The target is a bacterial deaminase: MANLELINPKSAPKPVGPYSTAVVLNNGFLFLSGQIAIDPKTGEMKGENVKEQAEVIFLNILNILNELGYKKEDIFKCVVYLKKMSDFKDMNSVYESFFEGHKPVRTTVEVSNLPKDALVEIEISAYKG

The starting binder is a 118-residue nanobody (VHH): QVKLEESGGGLVQAGGSLRLSCAASGSTFNLRRMGWFRQAPGKEREFVADINFELGLKYYADSVKGRFTIYRDNYKNTVYLQMNSLKPEDTAVYYCNAKLRFSKNRYWGQGTQVTVSS

Predicted complex (target, then binder):
Amino acid sequence: MANLELINPKSAPKPVGPYSTAVVLNNGFLFLSGQIAIDPKTGEMKGENVKEQAEVIFLNILNILNELGYKKEDIFKCVVYLKKMSDFKDMNSVYESFFEGHKPVRTTVEVSNLPKDALVEIEISAYKG
Amino acid sequence: QVKLEESGGGLVQAGGSLRLSCAASGSTFNLRRMGWFRQAPGKEREFVADINFELGLKYYADSVKGRFTIYRDNYKNTVYLQMNSLKPEDTAVYYCNAKLRFSKNRYWGQGTQVTVSS
């Protein structure tokens, strides 16, 4: 029996390298590859600033979760990668609005670069038991 | 190509309430964000609130959180700003604002005056 399932959800941008978009463990854990603001239909980056890019990212994450049978409240951990820490307040405003009263554990770091010159990348982990 | 029409301003006593409306018309197909800025006499225009249409995400300036609520009519390109517990410091011209999807350009209304008396 398989202990995990590697999945490229239809609602997600297609992987551009040797990775899967999602893995689901048979105990209900879900891990997503880091998401950048790619329109899954066209493959193009969208959003001219960190706020708009974070909005695209969370829309993509929500659609992936819905396809796989998870809710945003099942997210227990987020890792946020920022090109510039000066963008933290704008990223955080989107994050707060998206999660409302739900508060996953979180790490936020500044990085030297991100794929496709993204301003932000967000990695989530979810669980439903 | 987007035209914004504000309404609902006026004079109100401190502690009172007003509701502003902004209706968008014209080329609204790619309209993704609407909101409000305000400008008090002698001050710079400042952000008040806006709403992202795709996710329904709402954003507020710290000075208005808990007192103001932005919401959208489900059947129209109209947003409302419910302003409760008004203070004299809220006195300003309130400008409706809109952005098209992934555009740097903003569209602005003519403004509506809100005056809060003590």

None of these binders has been made or tested, and all structures and binding outcomes are predictions. Residues are numbered sequentially along each chain, not by an antibody scheme.

The site is mostly helical. One stretch of the target presents charged Lys51, Glu52 and Glu55 beside hydrophobic Phe58 and Leu59, another supplies Ser93, Val94, Ser97 and Phe98, and a loop adds Lys46 and Glu48. The binder's CDR2 covers the helices, with a salt bridge from Asp50 to target Lys51 and a backbone hydrogen bond from Lys58 to target Ser97. CDR1 reaches target Glu55, while CDR3 meets Glu52 and the loop. Each variant is built on and compared with the reference, the best design so far, which is initially the starting binder.

If we introduce threonine in place of Leu57, valine in place of Tyr59 and arginine in place of Lys99, predicted binding is far looser. In the reference, Leu57 rests on target Ser97 and Phe98, and Lys99 pairs with target Glu52. Tyr59 lies across target Lys51, Ser93, Val94 and Ser97 and hydrogen-bonds to Glu55. The variant cannot be placed reliably on the target. Shortening both CDR2 side chains probably costs packing, but no single edit can be blamed.

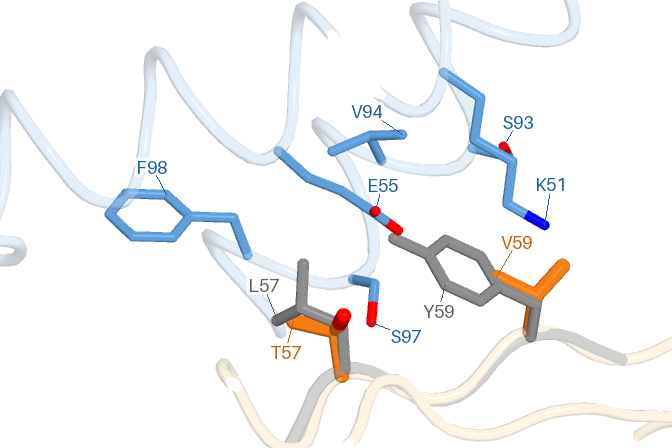
Valine in place of Tyr59 and threonine in place of Leu57, overlaid on the reference pose near target Glu55, Ser97 and Phe98, with old side chains gray, new ones orange and target residues blue. Each close-up shows one of several predicted models, with close polar atoms joined by dashes; a bond that most other predictions lack is treated as absent in the text.

When glutamine in place of Arg33, lysine in place of Tyr59 and arginine in place of Lys104 are applied, binding is expected to weaken sharply. Reference Arg33, in CDR1, forms a salt bridge with target Glu55, and Lys104, in CDR3, leans on target Glu48. No dependable pose emerges. Plausibly, glutamine gives up the charge pairing while the new Lys59 is repelled by target Lys51.

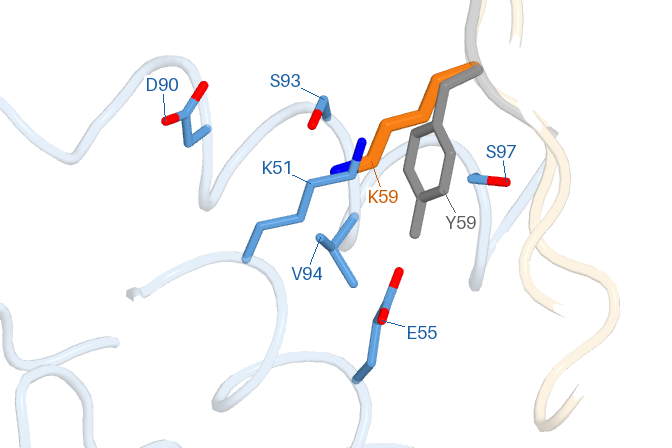
Lysine in place of Tyr59, overlaid on the reference pose near target Lys51, Glu55 and Asp90.

The predicted effect of serine in place of Arg33, arginine in place of Glu54 and histidine in place of Arg101 is strongly detrimental. In the reference, Glu54 only grazes target Leu59 and Arg101 has no consistent partner. Losing the bridge from Arg33 to target Glu55 is therefore the natural suspect, though the edits are not separated and the variant's placement is uncertain.

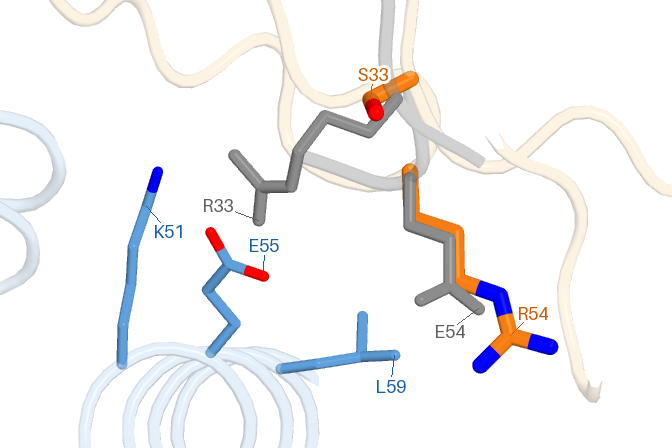
Serine in place of Arg33 and arginine in place of Glu54, with target Lys51, Glu55 and Leu59.

Swapping in methionine in place of Leu55 is predicted to make a stronger binder. The CDR2 leucine touches target Phe58 and Leu59; methionine keeps both and also reaches Glu55 and Phe98. Its longer, flexible chain seems to fit this largely hydrophobic patch more fully. This variant becomes the reference.

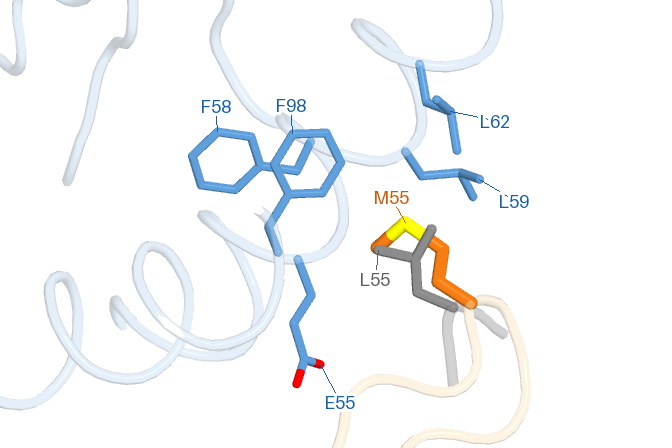
Methionine in place of Leu55, with target Glu55, Phe58, Leu59 and Phe98.

Where isoleucine stands in place of Met55, predicted affinity slips. Isoleucine still meets target Phe58, Leu59 and Phe98 but loses Glu55, and binder Phe102 comes away from target Lys46. Hydrophobicity alone appears insufficient, with reach and shape mattering too. Methionine stays.

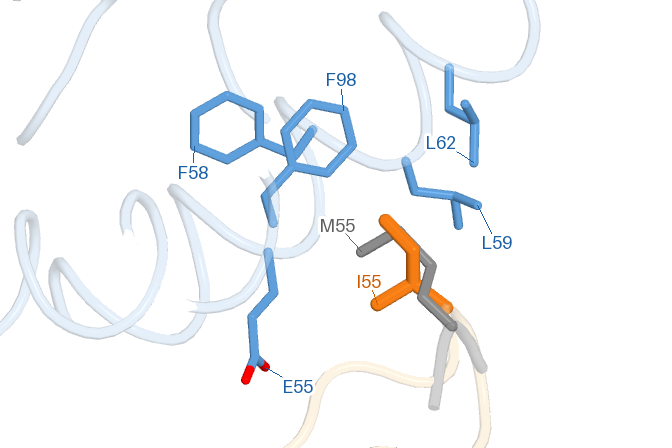
Isoleucine in place of Met55, with target Glu55, Phe58, Leu59 and Phe98.

After putting proline in place of Leu57 and phenylalanine in place of Tyr59, computed affinity is much lower. There is no trustworthy complex to inspect. Phenylalanine lacks the hydroxyl for bonding to target Glu55, while proline may distort CDR2 where it meets target Ser97 and Phe98. Either could be responsible.

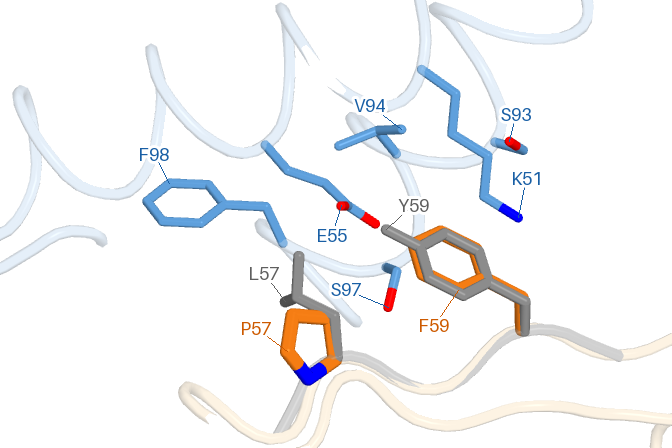
Phenylalanine in place of Tyr59 and proline in place of Leu57, overlaid on the reference pose near target Glu55, Ser97 and Phe98.

If we introduce phenylalanine in place of Asn52, we see far looser modelled binding. This CDR2 asparagine sits against target Glu55 and hydrogen-bonds to it, whereas the variant finds no convincing position. A bulky ring with no hydrogen-bond donor probably crowds the carboxylate and deprives it of a partner.

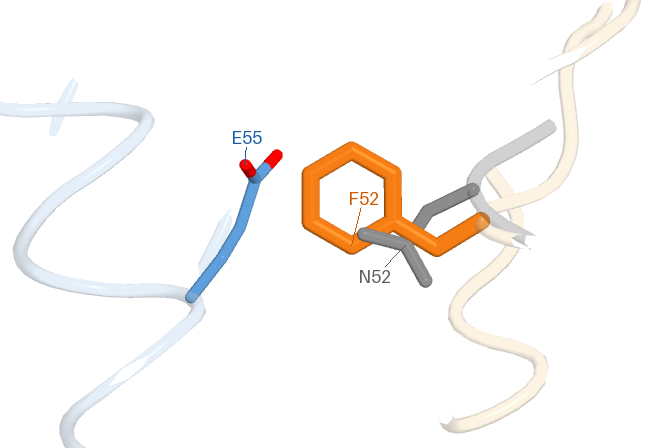
Phenylalanine in place of Asn52, beside target Glu55.

When histidine in place of Tyr59 and tyrosine in place of Phe102 are applied, the predicted hold on the target weakens greatly. Reference Phe102 lies against target Lys46, but the variant's contacts cannot be assigned. Histidine may be too short to cover the helices and reach target Glu55 as Tyr59 does, although the CDR3 edit could contribute.

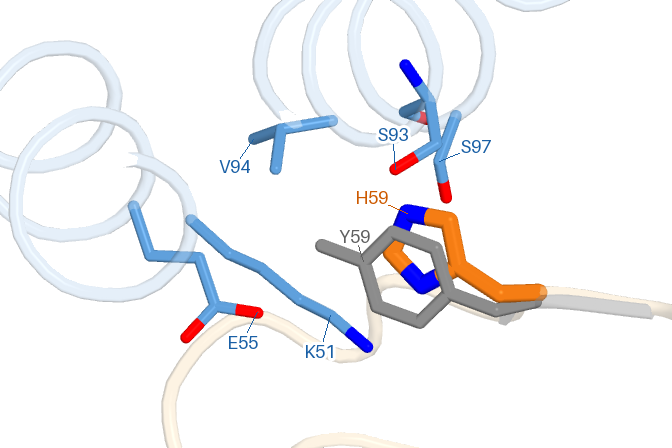
Histidine in place of Tyr59, overlaid on the reference pose near target Lys51, Glu55 and Val94.

The effect of valine in place of Met55 on computed binding is severely detrimental. No reliable pose remains. Valine is probably too short to span target Phe58, Leu59 and Phe98, and like isoleucine it branches next to the backbone, a shape this patch seems to disfavor.

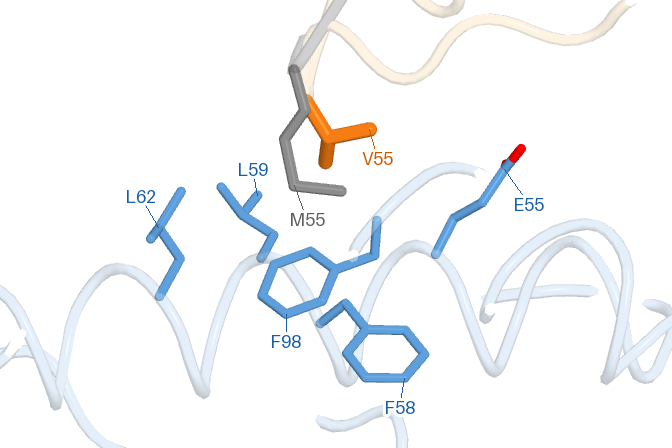
Valine in place of Met55, with target Phe58, Leu59 and Phe98.

Swapping in aspartate in place of Tyr59 is expected to leave a far weaker binder. This edit alone is enough to make the placement uncertain. Aspartate removes the ring that covers target Ser93, Val94 and Ser97, and likely brings an unwelcome negative charge toward target Glu55.

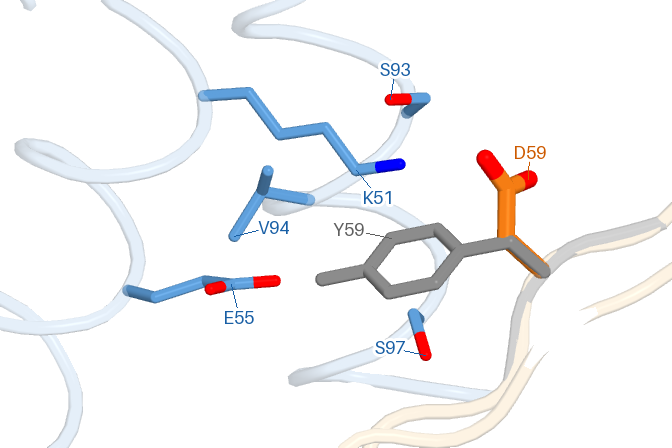
Aspartate in place of Tyr59, overlaid on the reference pose near target Glu55, Ser93, Val94 and Ser97.

Where threonine in place of Tyr59, tyrosine in place of Phe102 and arginine in place of Lys104 are combined, modelled affinity falls. Thr59 hydrogen-bonds to target Lys51 and still touches Ser93 and Val94, but loses Glu55 and Ser97. Binder Met55 also parts from target Glu55. Tyr102 keeps the contact with target Lys46, and Arg104 gains a salt bridge to target Glu48. The new bonds apparently do not repay the losses on the helices, and the reference stands.

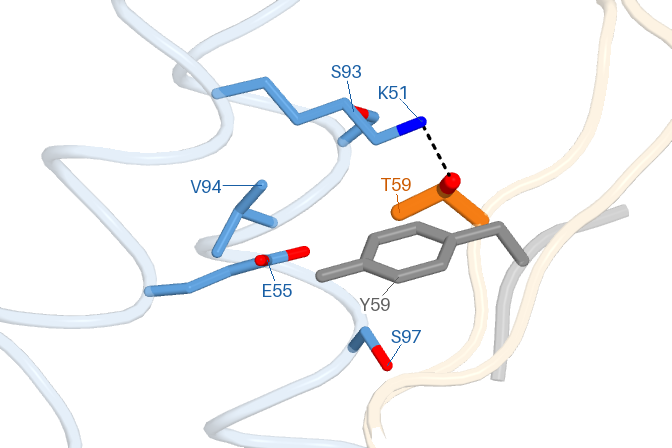
Threonine in place of Tyr59, with target Lys51, Glu55, Ser93 and Val94.

After putting serine in place of Phe29 and valine in place of Arg32, predicted affinity is higher. The contacts do not explain this. Position 29 has no lasting contact with the target before or after, valine gives up a salt bridge that Arg32 makes to target Glu55 in the reference, and binder Phe102 leaves target Lys46. Both CDR1 edits carry forward into the new reference.

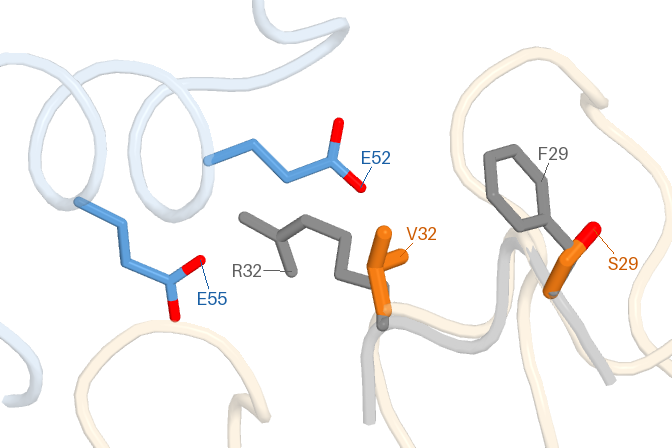
Valine in place of Arg32 and serine in place of Phe29, with target Glu52 and Glu55.

If we introduce isoleucine in place of Glu54 and histidine in place of Lys104, the prediction is looser binding. Glu54 by now rests on target Leu59, and isoleucine does the same. Lys104 merely brushes target Glu48, whereas histidine presses against it and forms a hydrogen bond, and binder Phe102 regains target Lys46. These added contacts leave the decline unexplained, and neither edit is kept.

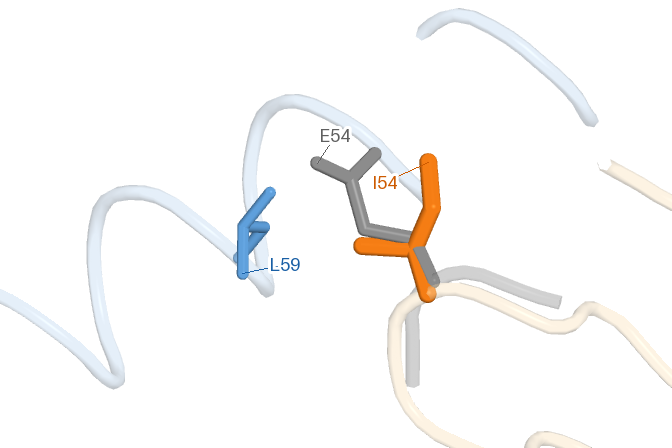
Isoleucine in place of Glu54, beside target Leu59.

When serine in place of Asn30, phenylalanine in place of Val32 and glycine in place of Phe102 are applied, binding is predicted to strengthen. Phe32 settles against target Glu52, where valine had no stable partner. Positions 30 and 102 make no persistent contact before or after, but binder Arg101 now lies against target Lys46, perhaps because glycine loosens CDR3. The added packing may help, though credit belongs to the edits as a group. This variant becomes the reference.

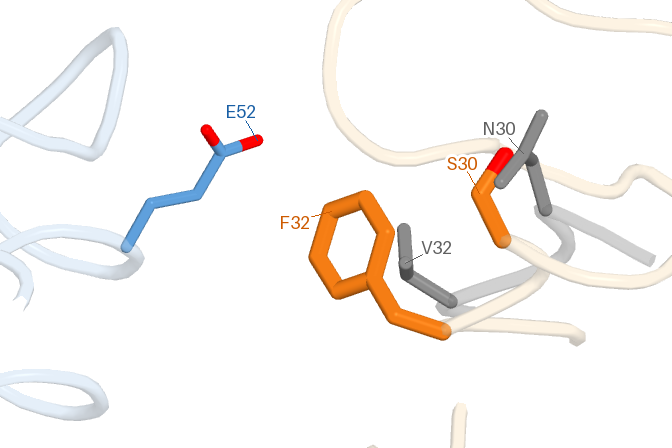
Phenylalanine in place of Val32 and serine in place of Asn30, with target Glu52.

The effect of arginine in place of Leu57 on predicted binding is strongly unfavorable. Leucine covers target Ser97 and Phe98, while the variant has no well-defined position. A long, charged side chain is probably hard to bury there.

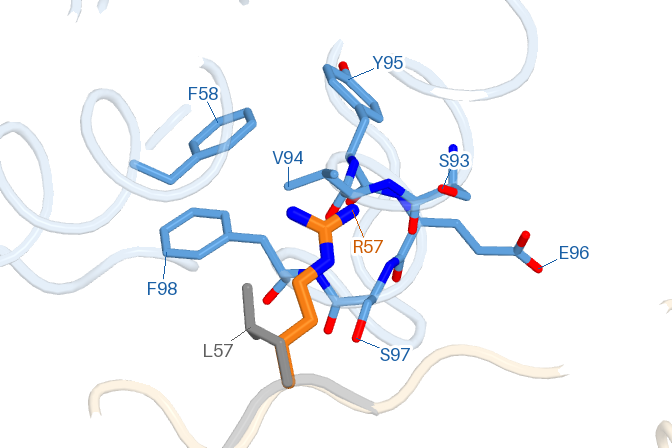
Arginine in place of Leu57, overlaid on the reference pose near target Phe58, Glu96, Ser97 and Phe98.

Swapping in serine in place of Leu57 leaves a binder predicted to be much weaker. Again no credible pose appears. Since small serine and large arginine both fare badly, the likely common cause is the loss of leucine's nonpolar surface against target Phe98. Leucine stays.

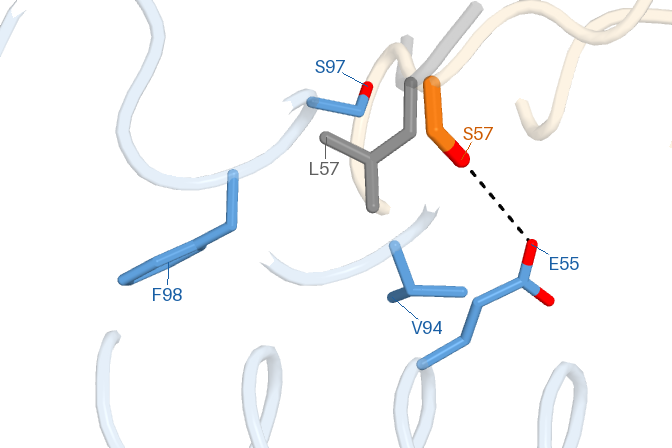
Serine in place of Leu57, with target Val94, Ser97 and Phe98.

The best design overall carries Ser29, Ser30, Phe32, Met55 and Gly102: QVKLEESGGGLVQAGGSLRLSCAASGSTSSLFRMGWFRQAPGKEREFVADINFEMGLKYYADSVKGRFTIYRDNYKNTVYLQMNSLKPEDTAVYYCNAKLRGSKNRYWGQGTQVTVSS

It is predicted to bind far better than the starting binder, with moderate confidence in the modelled interface.

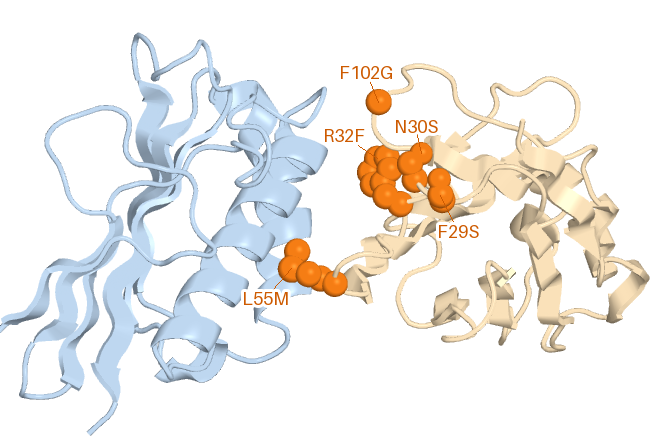
The final complex, with the target pale blue, the binder pale orange and side chains that differ from the start as orange spheres.

The predictions favor a binder anchored by CDR2. Position 55 prefers a long, flexible hydrophobic side chain against target Phe58, Leu59 and Phe98, with methionine the best tried. Position 57 favors leucine over target Ser97 and Phe98. Position 59 appears to need tyrosine's combination of broad packing and a hydrogen bond to target Glu55: every variant replacing it fares worse, though only aspartate is tried alone. Binder Asn52 and, less certainly, Arg33 are worth keeping as polar partners for that same glutamate. The salt bridges from binder Asp50 and Lys99 to target Lys51 and Glu52 persist, but their value is not isolated.

There is more freedom at binder positions 29, 30, 32 and 102, where the favored combination sets an aromatic ring against target Glu52. The predictions argue against bulk at 52, beta-branched residues at 55, polar or charged residues at 57, and counting on extra bonds to target Glu48 to make up for contacts lost on the helices.